Notes on a minibinder against a polyphenol oxidase domain

The target was a polyphenol oxidase C-terminal domain-containing protein from asterids.

Target sequence: MKRLNSQQFPIKLDKAVRVTVPRPKKSRSRSEKAKEEEILLIHGIEVNREAFVKFDVIINDKDETVIRPIHSEFAGSFVHMPRMHKEGAANIKTCLRLGITHLLEDLGAEEDDGIMVTFVPKQGHGDVTIGGAKIEFDS

Starting binder sequence: ELERLVGEYQDDDNSYFAVFKVKNRYLAVYYDPKTGSVMATTVPPRKGNLKKIDNFKPKDKELLALILRLLR

Predicted starting complex, target first:
Amino acid sequence: MKRLNSQQFPIKLDKAVRVTVPRPKKSRSRSEKAKEEEILLIHGIEVNREAFVKFDVIINDKDETVIRPIHSEFAGSFVHMPRMHKEGAANIKTCLRLGITHLLEDLGAEEDDGIMVTFVPKQGHGDVTIGGAKIEFDS
Amino acid sequence: ELERLVGEYQDDDNSYFAVFKVKNRYLAVYYDPKTGSVMATTVPPRKGNLKKIDNFKPKDKELLALILRLLR
């Protein structure tokens, strides 16, 4: 497993990568949580249109257990299936926005200044680049 | 572990999303028809108002295949 800080983006996801992402706010009130969703934004995702890519996004995993969608640490997933399209760039550029408000409650991490994010490639190792990860609030 | 489709929704911009119950949590799966990509995120029920799907009509067999890959 490769560990990176946020200054080492962009990354080519050829093996599992772990990064710490700071939270702009912590210990949010019930009113704040009702008005705004805490979003983990995985930005600058680039994948070749013809590649089959899958990766999972895991938060605060421990014990090196394989995390599946039933686990509280599972934040989300990205899949791209190859499609032959008559127009468009050879690379797809996109982002992945993951709501994590209730996930952080479930993990007991609401008072933490940051989270540990693990990107786990499942398909197409090395065929996707990630530009960065940050936390935003969306109303 | 049990995974089942709980609801299916279509947005105004023709994006699809489906909600699955996975043990003690809900998983929303979104399909972006512009890129052909599928994204999944956790969502707790806020008001518990999930529509039942009497006649699931996948407009896109590729969407169903992508959803199943996310759940593997």

All structures and changes in binding described here were predicted by computer, and none was measured experimentally.

1. Tyrosine in place of Ser37, on the binder's strand 4, and phenylalanine in place of Leu66, on its helix, gave a variant that ranked lower than the starting design. Ser37 had rested against target Phe78 and hydrogen-bonded to target His80, while Leu66 had touched target Met81. The variant could not be placed reliably, perhaps because one of the rings crowded the interface. The starting design remained the template for further edits.

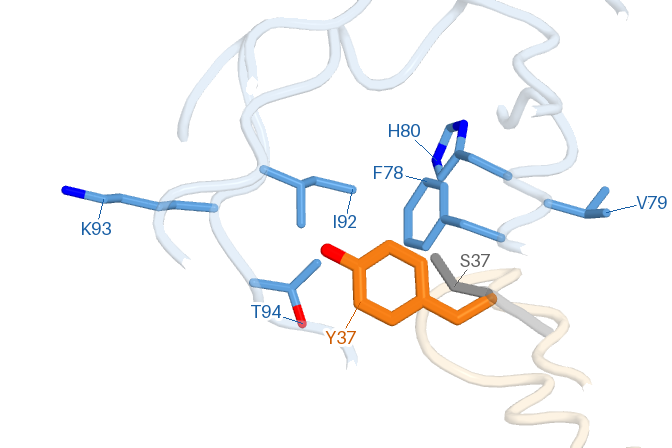
Tyrosine in place of binder Ser37, with the old side chain gray, the new one orange, and target residues including Phe78, His80 and Thr94 blue. Dashes in these pictures mark polar contacts in a single prediction; some don't hold up in repeat predictions, and the text doesn't count them.

2. With threonine in place of Ser37 and asparagine in place of Ala40, both on binder strand 4, predicted affinity was lower. Ala40 had formed a backbone hydrogen bond with target Ser77, as neighboring strands do in a sheet. Asparagine is a poor strand former and may have disturbed that pairing, but no dependable pose emerged, and either edit could have been responsible.

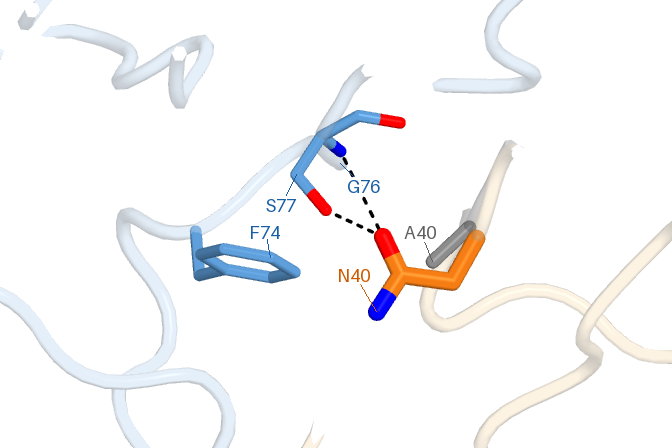
Asparagine in place of binder Ala40, beside target Phe74, Gly76 and Ser77.

3. Glycine in place of Glu62, on the binder's helix, left the ranking about the same. Neither residue made steady contact with the target. Elsewhere, binder Lys23 lost its contact with target Ile70 at no evident cost. The edit was not kept.

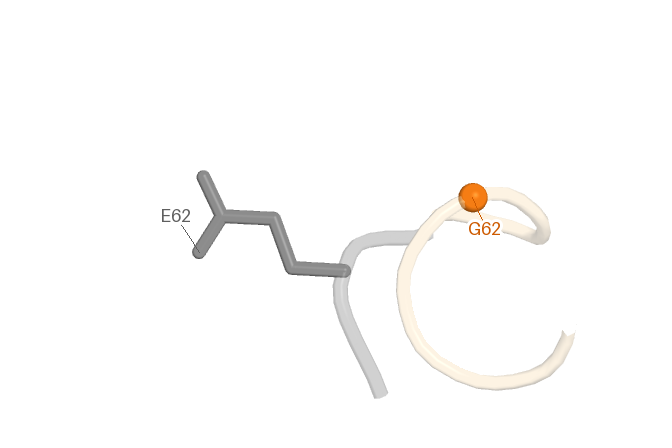
Glycine in place of binder Glu62, with the old binder laid onto the new pose and no target residue near enough to draw.

4. A variant with glutamate in place of Arg25, on binder strand 3, and lysine in place of Arg46, in a binder loop, was predicted to bind worse. Arg25 had lain against target Ile70 and Ser72 and hydrogen-bonded to the target backbone at His71 and Phe74. Arg46 had formed a salt bridge with target Glu37. Lysine preserves the charge, whereas glutamate reverses it and cannot donate those hydrogen bonds, so position 25 seemed the likelier cause. The new pose was too uncertain to check this.

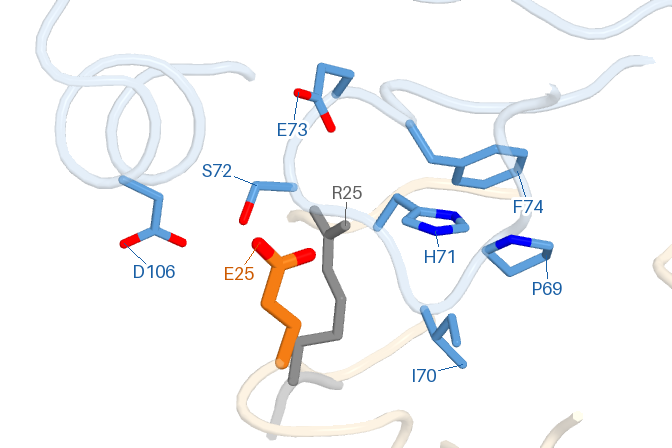
Glutamate in place of binder Arg25, with the variant laid onto the earlier design's pose near target Ile70, His71, Ser72 and Phe74.

5. Tryptophan in place of binder Arg25, together with tyrosine in place of Met39 on strand 4, was expected to hurt. Met39 had nestled against target Phe78 and Leu96. Bulky rings may have been poor substitutes for arginine's hydrogen bonding or methionine's flexibility, although there was no trustworthy complex to inspect.

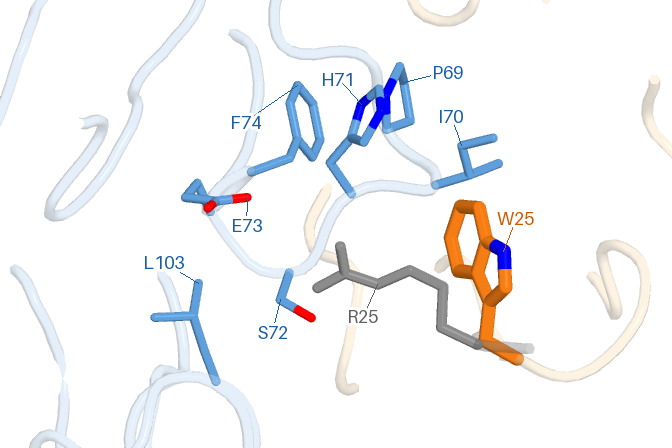
Tryptophan in place of binder Arg25, near target Pro69 through Phe74 and Leu103.

6. Glutamine in place of binder Met39 and leucine in place of Arg69, on the helix, left predicted affinity essentially unchanged. Gln39 stayed against target Phe78 and Leu96 and added a hydrogen bond to the backbone of target Cys95. Arg69 had lacked a steady partner, whereas Leu69 touched target Phe52 and Val79 and made a backbone hydrogen bond to target Lys54. The extra contacts brought no net gain, and the template stood.

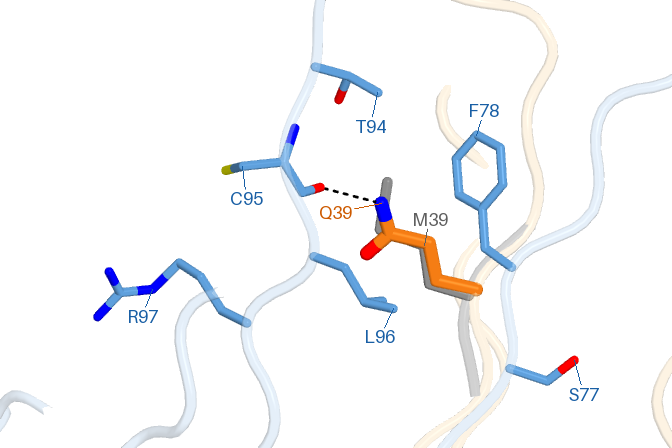
Glutamine in place of binder Met39, with target Phe78, Cys95 and Leu96.

7. The binder with methionine in place of Lys23, in a loop, and phenylalanine in place of Val38, on strand 4, ranked level with the template. Met23 only grazed target Ile70, which lysine had leaned on. Phe38 retained the backbone bond to target Val79 and added packing against target Val79 and Met81. Binder Pro33 gained a backbone hydrogen bond to target Arg83, but binder Met39 left target Phe78. Gains and losses may have cancelled, and neither edit was kept.

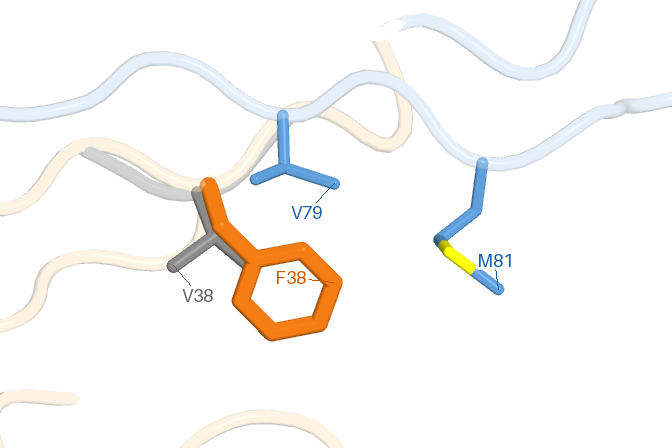
Phenylalanine in place of binder Val38, next to target Val79 and Met81.

8. Phenylalanine in place of Gly36, on binder strand 4, was expected neither to help nor to hurt. Glycine had just brushed target His80, Met81 and Arg83. Phe36 paired its backbone with target Met81 and lay against target Arg83. There seemed to be room for a ring but little reward, and the template stayed unchanged.

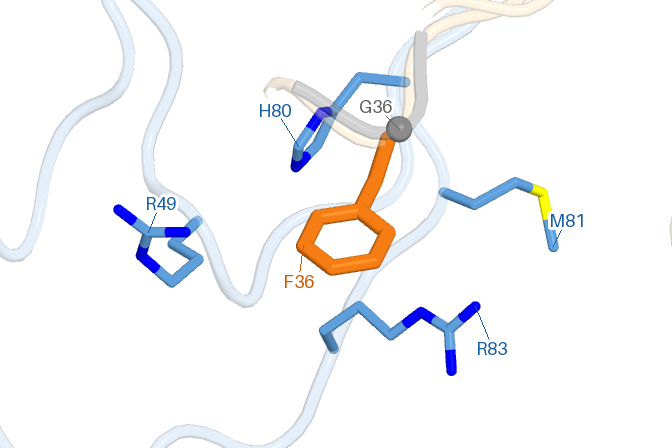
Phenylalanine in place of binder Gly36, among target Arg49, His80, Met81 and Arg83.

9. With methionine in place of Glu62, the binder was predicted to bind about as well as before. Like glutamate and glycine, methionine found no lasting target partner from this helix position. It was not carried forward.

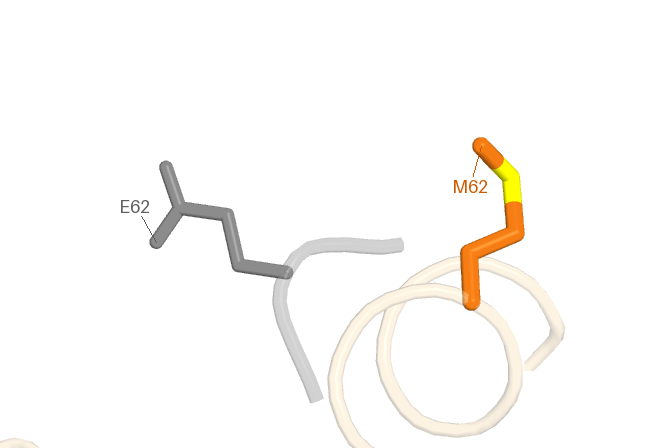
Methionine in place of binder Glu62, with the old binder laid onto the new pose and no target residue within drawing range.

10. Alanine in place of Thr42, on binder strand 4, and isoleucine in place of Arg69, on the helix, gave higher predicted affinity. Thr42 had leaned on target Phe74, whereas Ala42 paired its backbone with target Ala75. Ile69 reached target Phe52 and made a backbone hydrogen bond to target Lys54, while binder Val22 lost touch with target Ile70. Leucine had made similar contacts from position 69 in variant 6 without a gain, which hinted that the extended strand pairing mattered, though neither edit was tested alone. This variant became the template.

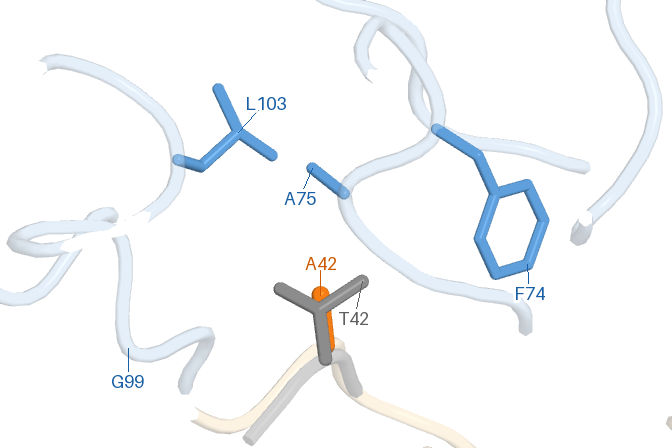
Alanine in place of binder Thr42, with target Phe74, Ala75, Gly99 and Leu103.

11. Valine in place of Leu70, near the end of the binder's helix, was expected to help. Leucine had contacted target Ser77, Phe78 and Val79. Valine gave up the Phe78 contact, kept the others and gained a backbone hydrogen bond to target Lys54. Binder Tyr31 traded a hydrogen bond with target Arg83 for contact with target Met84. The shorter side chain may have let the helix settle more comfortably, and it joined the template.

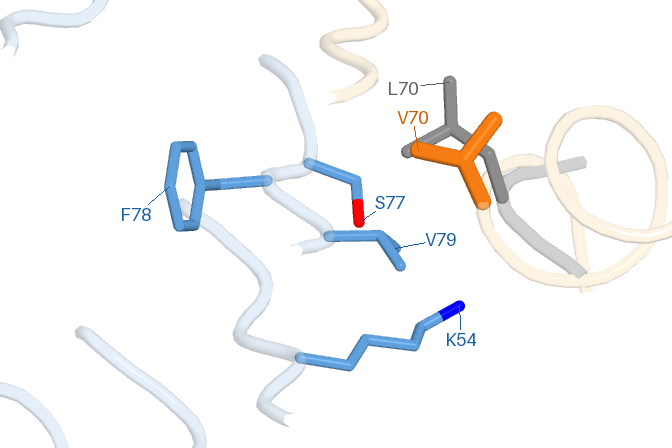
Valine in place of binder Leu70, beside target Lys54, Ser77, Phe78 and Val79.

12. A variant carrying isoleucine in place of Val43, in a binder loop, and valine in place of Leu71, on the helix, ranked lower. Position 43 lost its faint contact with target His102, while position 71 still skimmed target Pro69. Binder Ile69 shifted from target Phe52 to Met81, binder Val70 lost its bond to target Lys54, and binder Tyr31 left target Met84. The cost may have come from these indirect shifts.

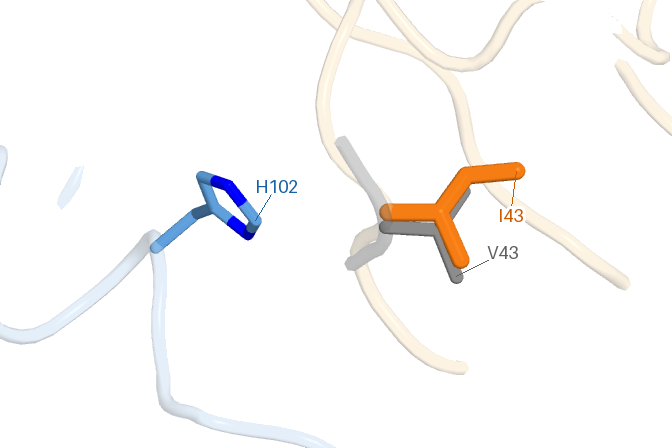
Isoleucine in place of binder Val43, near target His102.

13. With isoleucine in place of Ser37, on binder strand 4, predicted affinity was far higher. Isoleucine gave up serine's hydrogen bond to target His80, stayed against target Phe78 and reached target Thr94. Binder Gly36 now paired with the backbone of target Met81, and binder Tyr31 and Pro33 hydrogen-bonded to target Arg83. Packing was lost between binder Arg25 and target His71 and Ser72, and between binder Tyr31 and target Met84. A hydrophobic, beta-branched side chain probably both covered this patch and steadied the strand. The edit entered the template.

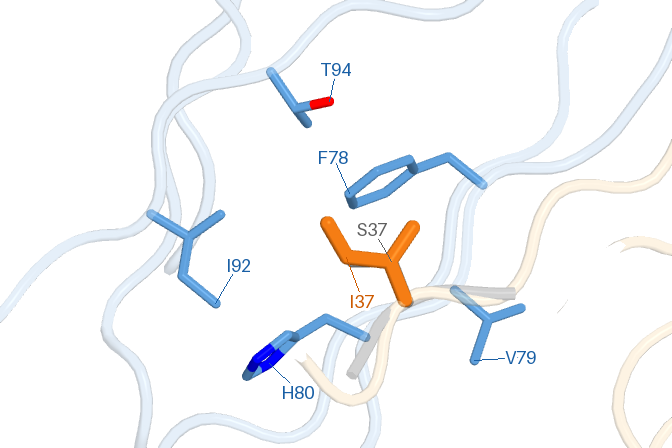
Isoleucine in place of binder Ser37, with target Phe78, His80, Ile92 and Thr94.

14. Proline in place of binder Lys23 and alanine in place of binder Gly36 were together expected to hurt greatly. Pro23 still touched target Ile70, and Ala36 kept its backbone pairing while adding packing against target Met81 and Arg83. Although other contacts appeared, binder Pro33 and Ala42 lost hydrogen bonds to target Arg83 and His102, respectively, and binder Val38 lost its packing against target Val79. An earlier template had tolerated phenylalanine at position 36, so proline's rigid backbone was a plausible but unproven cause.

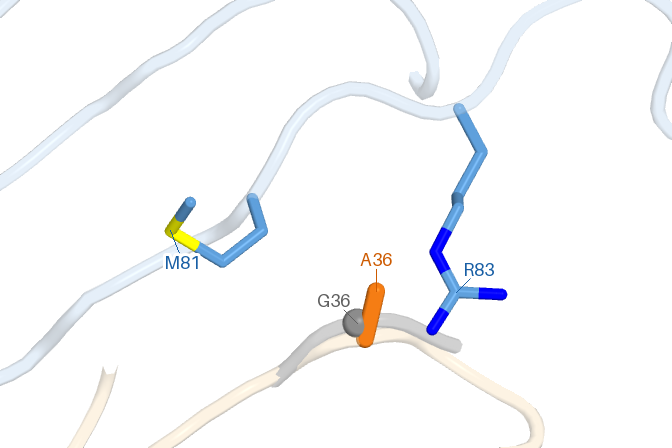
Alanine in place of binder Gly36, next to target Met81 and Arg83.

15. Tyrosine in place of Val38, on binder strand 4, ranked far lower. The backbone bond to target Val79 survived, but side-chain packing moved from that residue to target Met81. Binder Ala42 lost its bond to target His102, while binder Val22 and Ile37 gained contact with target Ile70 and His80, respectively. Phenylalanine had been tolerated in variant 7, so ring size alone seemed an insufficient explanation. The hydroxyl or the changed template may have mattered.

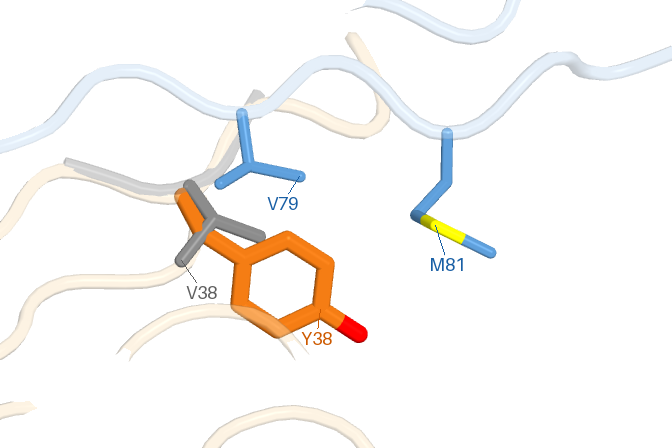
Tyrosine in place of binder Val38, beside target Val79 and Met81.

16. The binder with tyrosine in place of Leu27, on strand 3, and proline in place of Ile37 was predicted to bind much worse. Leu27 had covered target Phe74, and Ile37 had covered target Phe78 and Thr94. No convincing bound arrangement was found. Proline lacks a backbone NH and distorts strands, so it may have disrupted strand 4, although tyrosine could also have contributed.

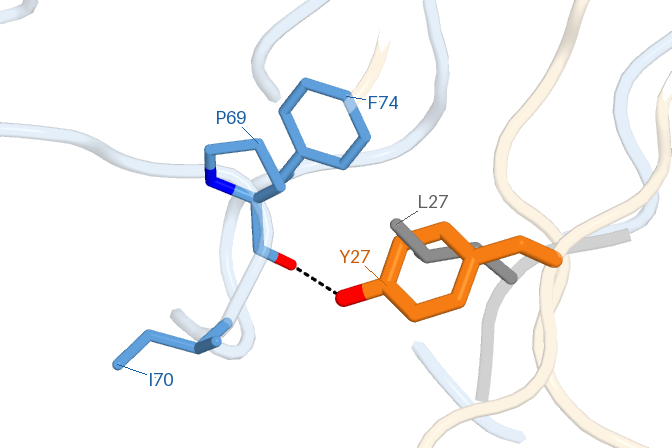
Tyrosine in place of binder Leu27, near target Pro69, Ile70 and Phe74.

17. Isoleucine in place of Thr35, in the binder loop before strand 4, made little difference to predicted affinity. The hydrogen bond to target His80 persisted, consistent with its coming from the backbone. Nearby contacts reshuffled, with binder Ile37 exchanging target Thr94 for His80, and binder Tyr31 replacing binder Ile69 against target Met81. The edit was not kept.

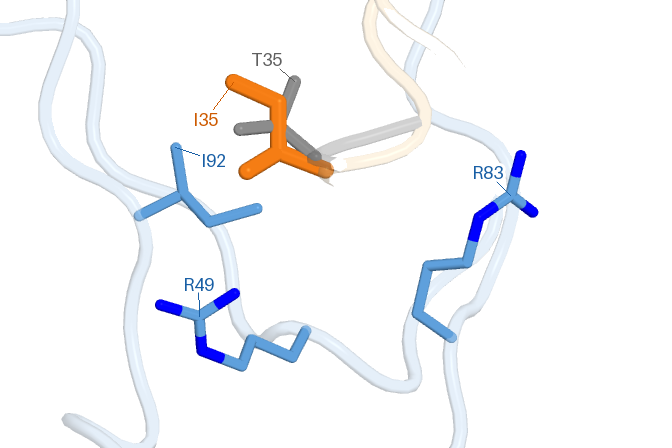
Isoleucine in place of binder Thr35, with target Arg49, Arg83 and Ile92.

The best design was variant 13, which ranked far higher than the start. It carried isoleucine in place of Ser37, alanine in place of Thr42, isoleucine in place of Arg69 and valine in place of Leu70.

Final binder sequence: ELERLVGEYQDDDNSYFAVFKVKNRYLAVYYDPKTGIVMATAVPPRKGNLKKIDNFKPKDKELLALILIVLR

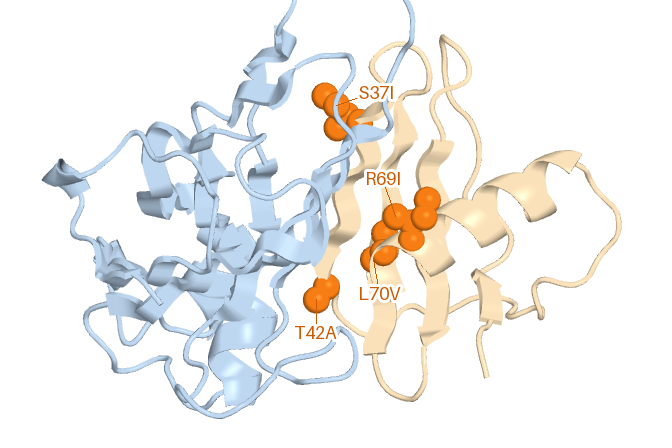
The whole final complex, with the target pale blue, the binder pale orange and the side chains that differ from the start shown as orange spheres.

The predictions favored a binder that extended the target's sheet, with binder Gly36, Val38, Ala40 and Ala42 pairing backbone to backbone with target Met81, Val79, Ser77 and Ala75. Along that strand, the clearest preferences were hydrophobic, branched isoleucine at position 37, over target Phe78 and Thr94, and valine rather than tyrosine at 38. Flexible binder Met39 covered target Phe78 and Leu96. Small alanine at binder position 42 and hydrophobic isoleucine at 69 were favored as a pair, and compact valine at 70 was favored on its own, with the helix end hydrogen-bonded to target Lys54. On binder strand 3, Arg25 supplied hydrogen bonds to the target backbone at Pro69, His71 and Phe74, and Leu27 offered a nonpolar surface to target Phe74.

Besides tyrosine at binder position 38, the predictions disfavored variants with proline at 23 or 37, glutamate or tryptophan at 25, asparagine at 40, or tyrosine at 27, 37 or 39, although each of these came with a second edit. Edits at positions 35 and 62 offered nothing, and added contacts did not by themselves ensure higher predicted affinity.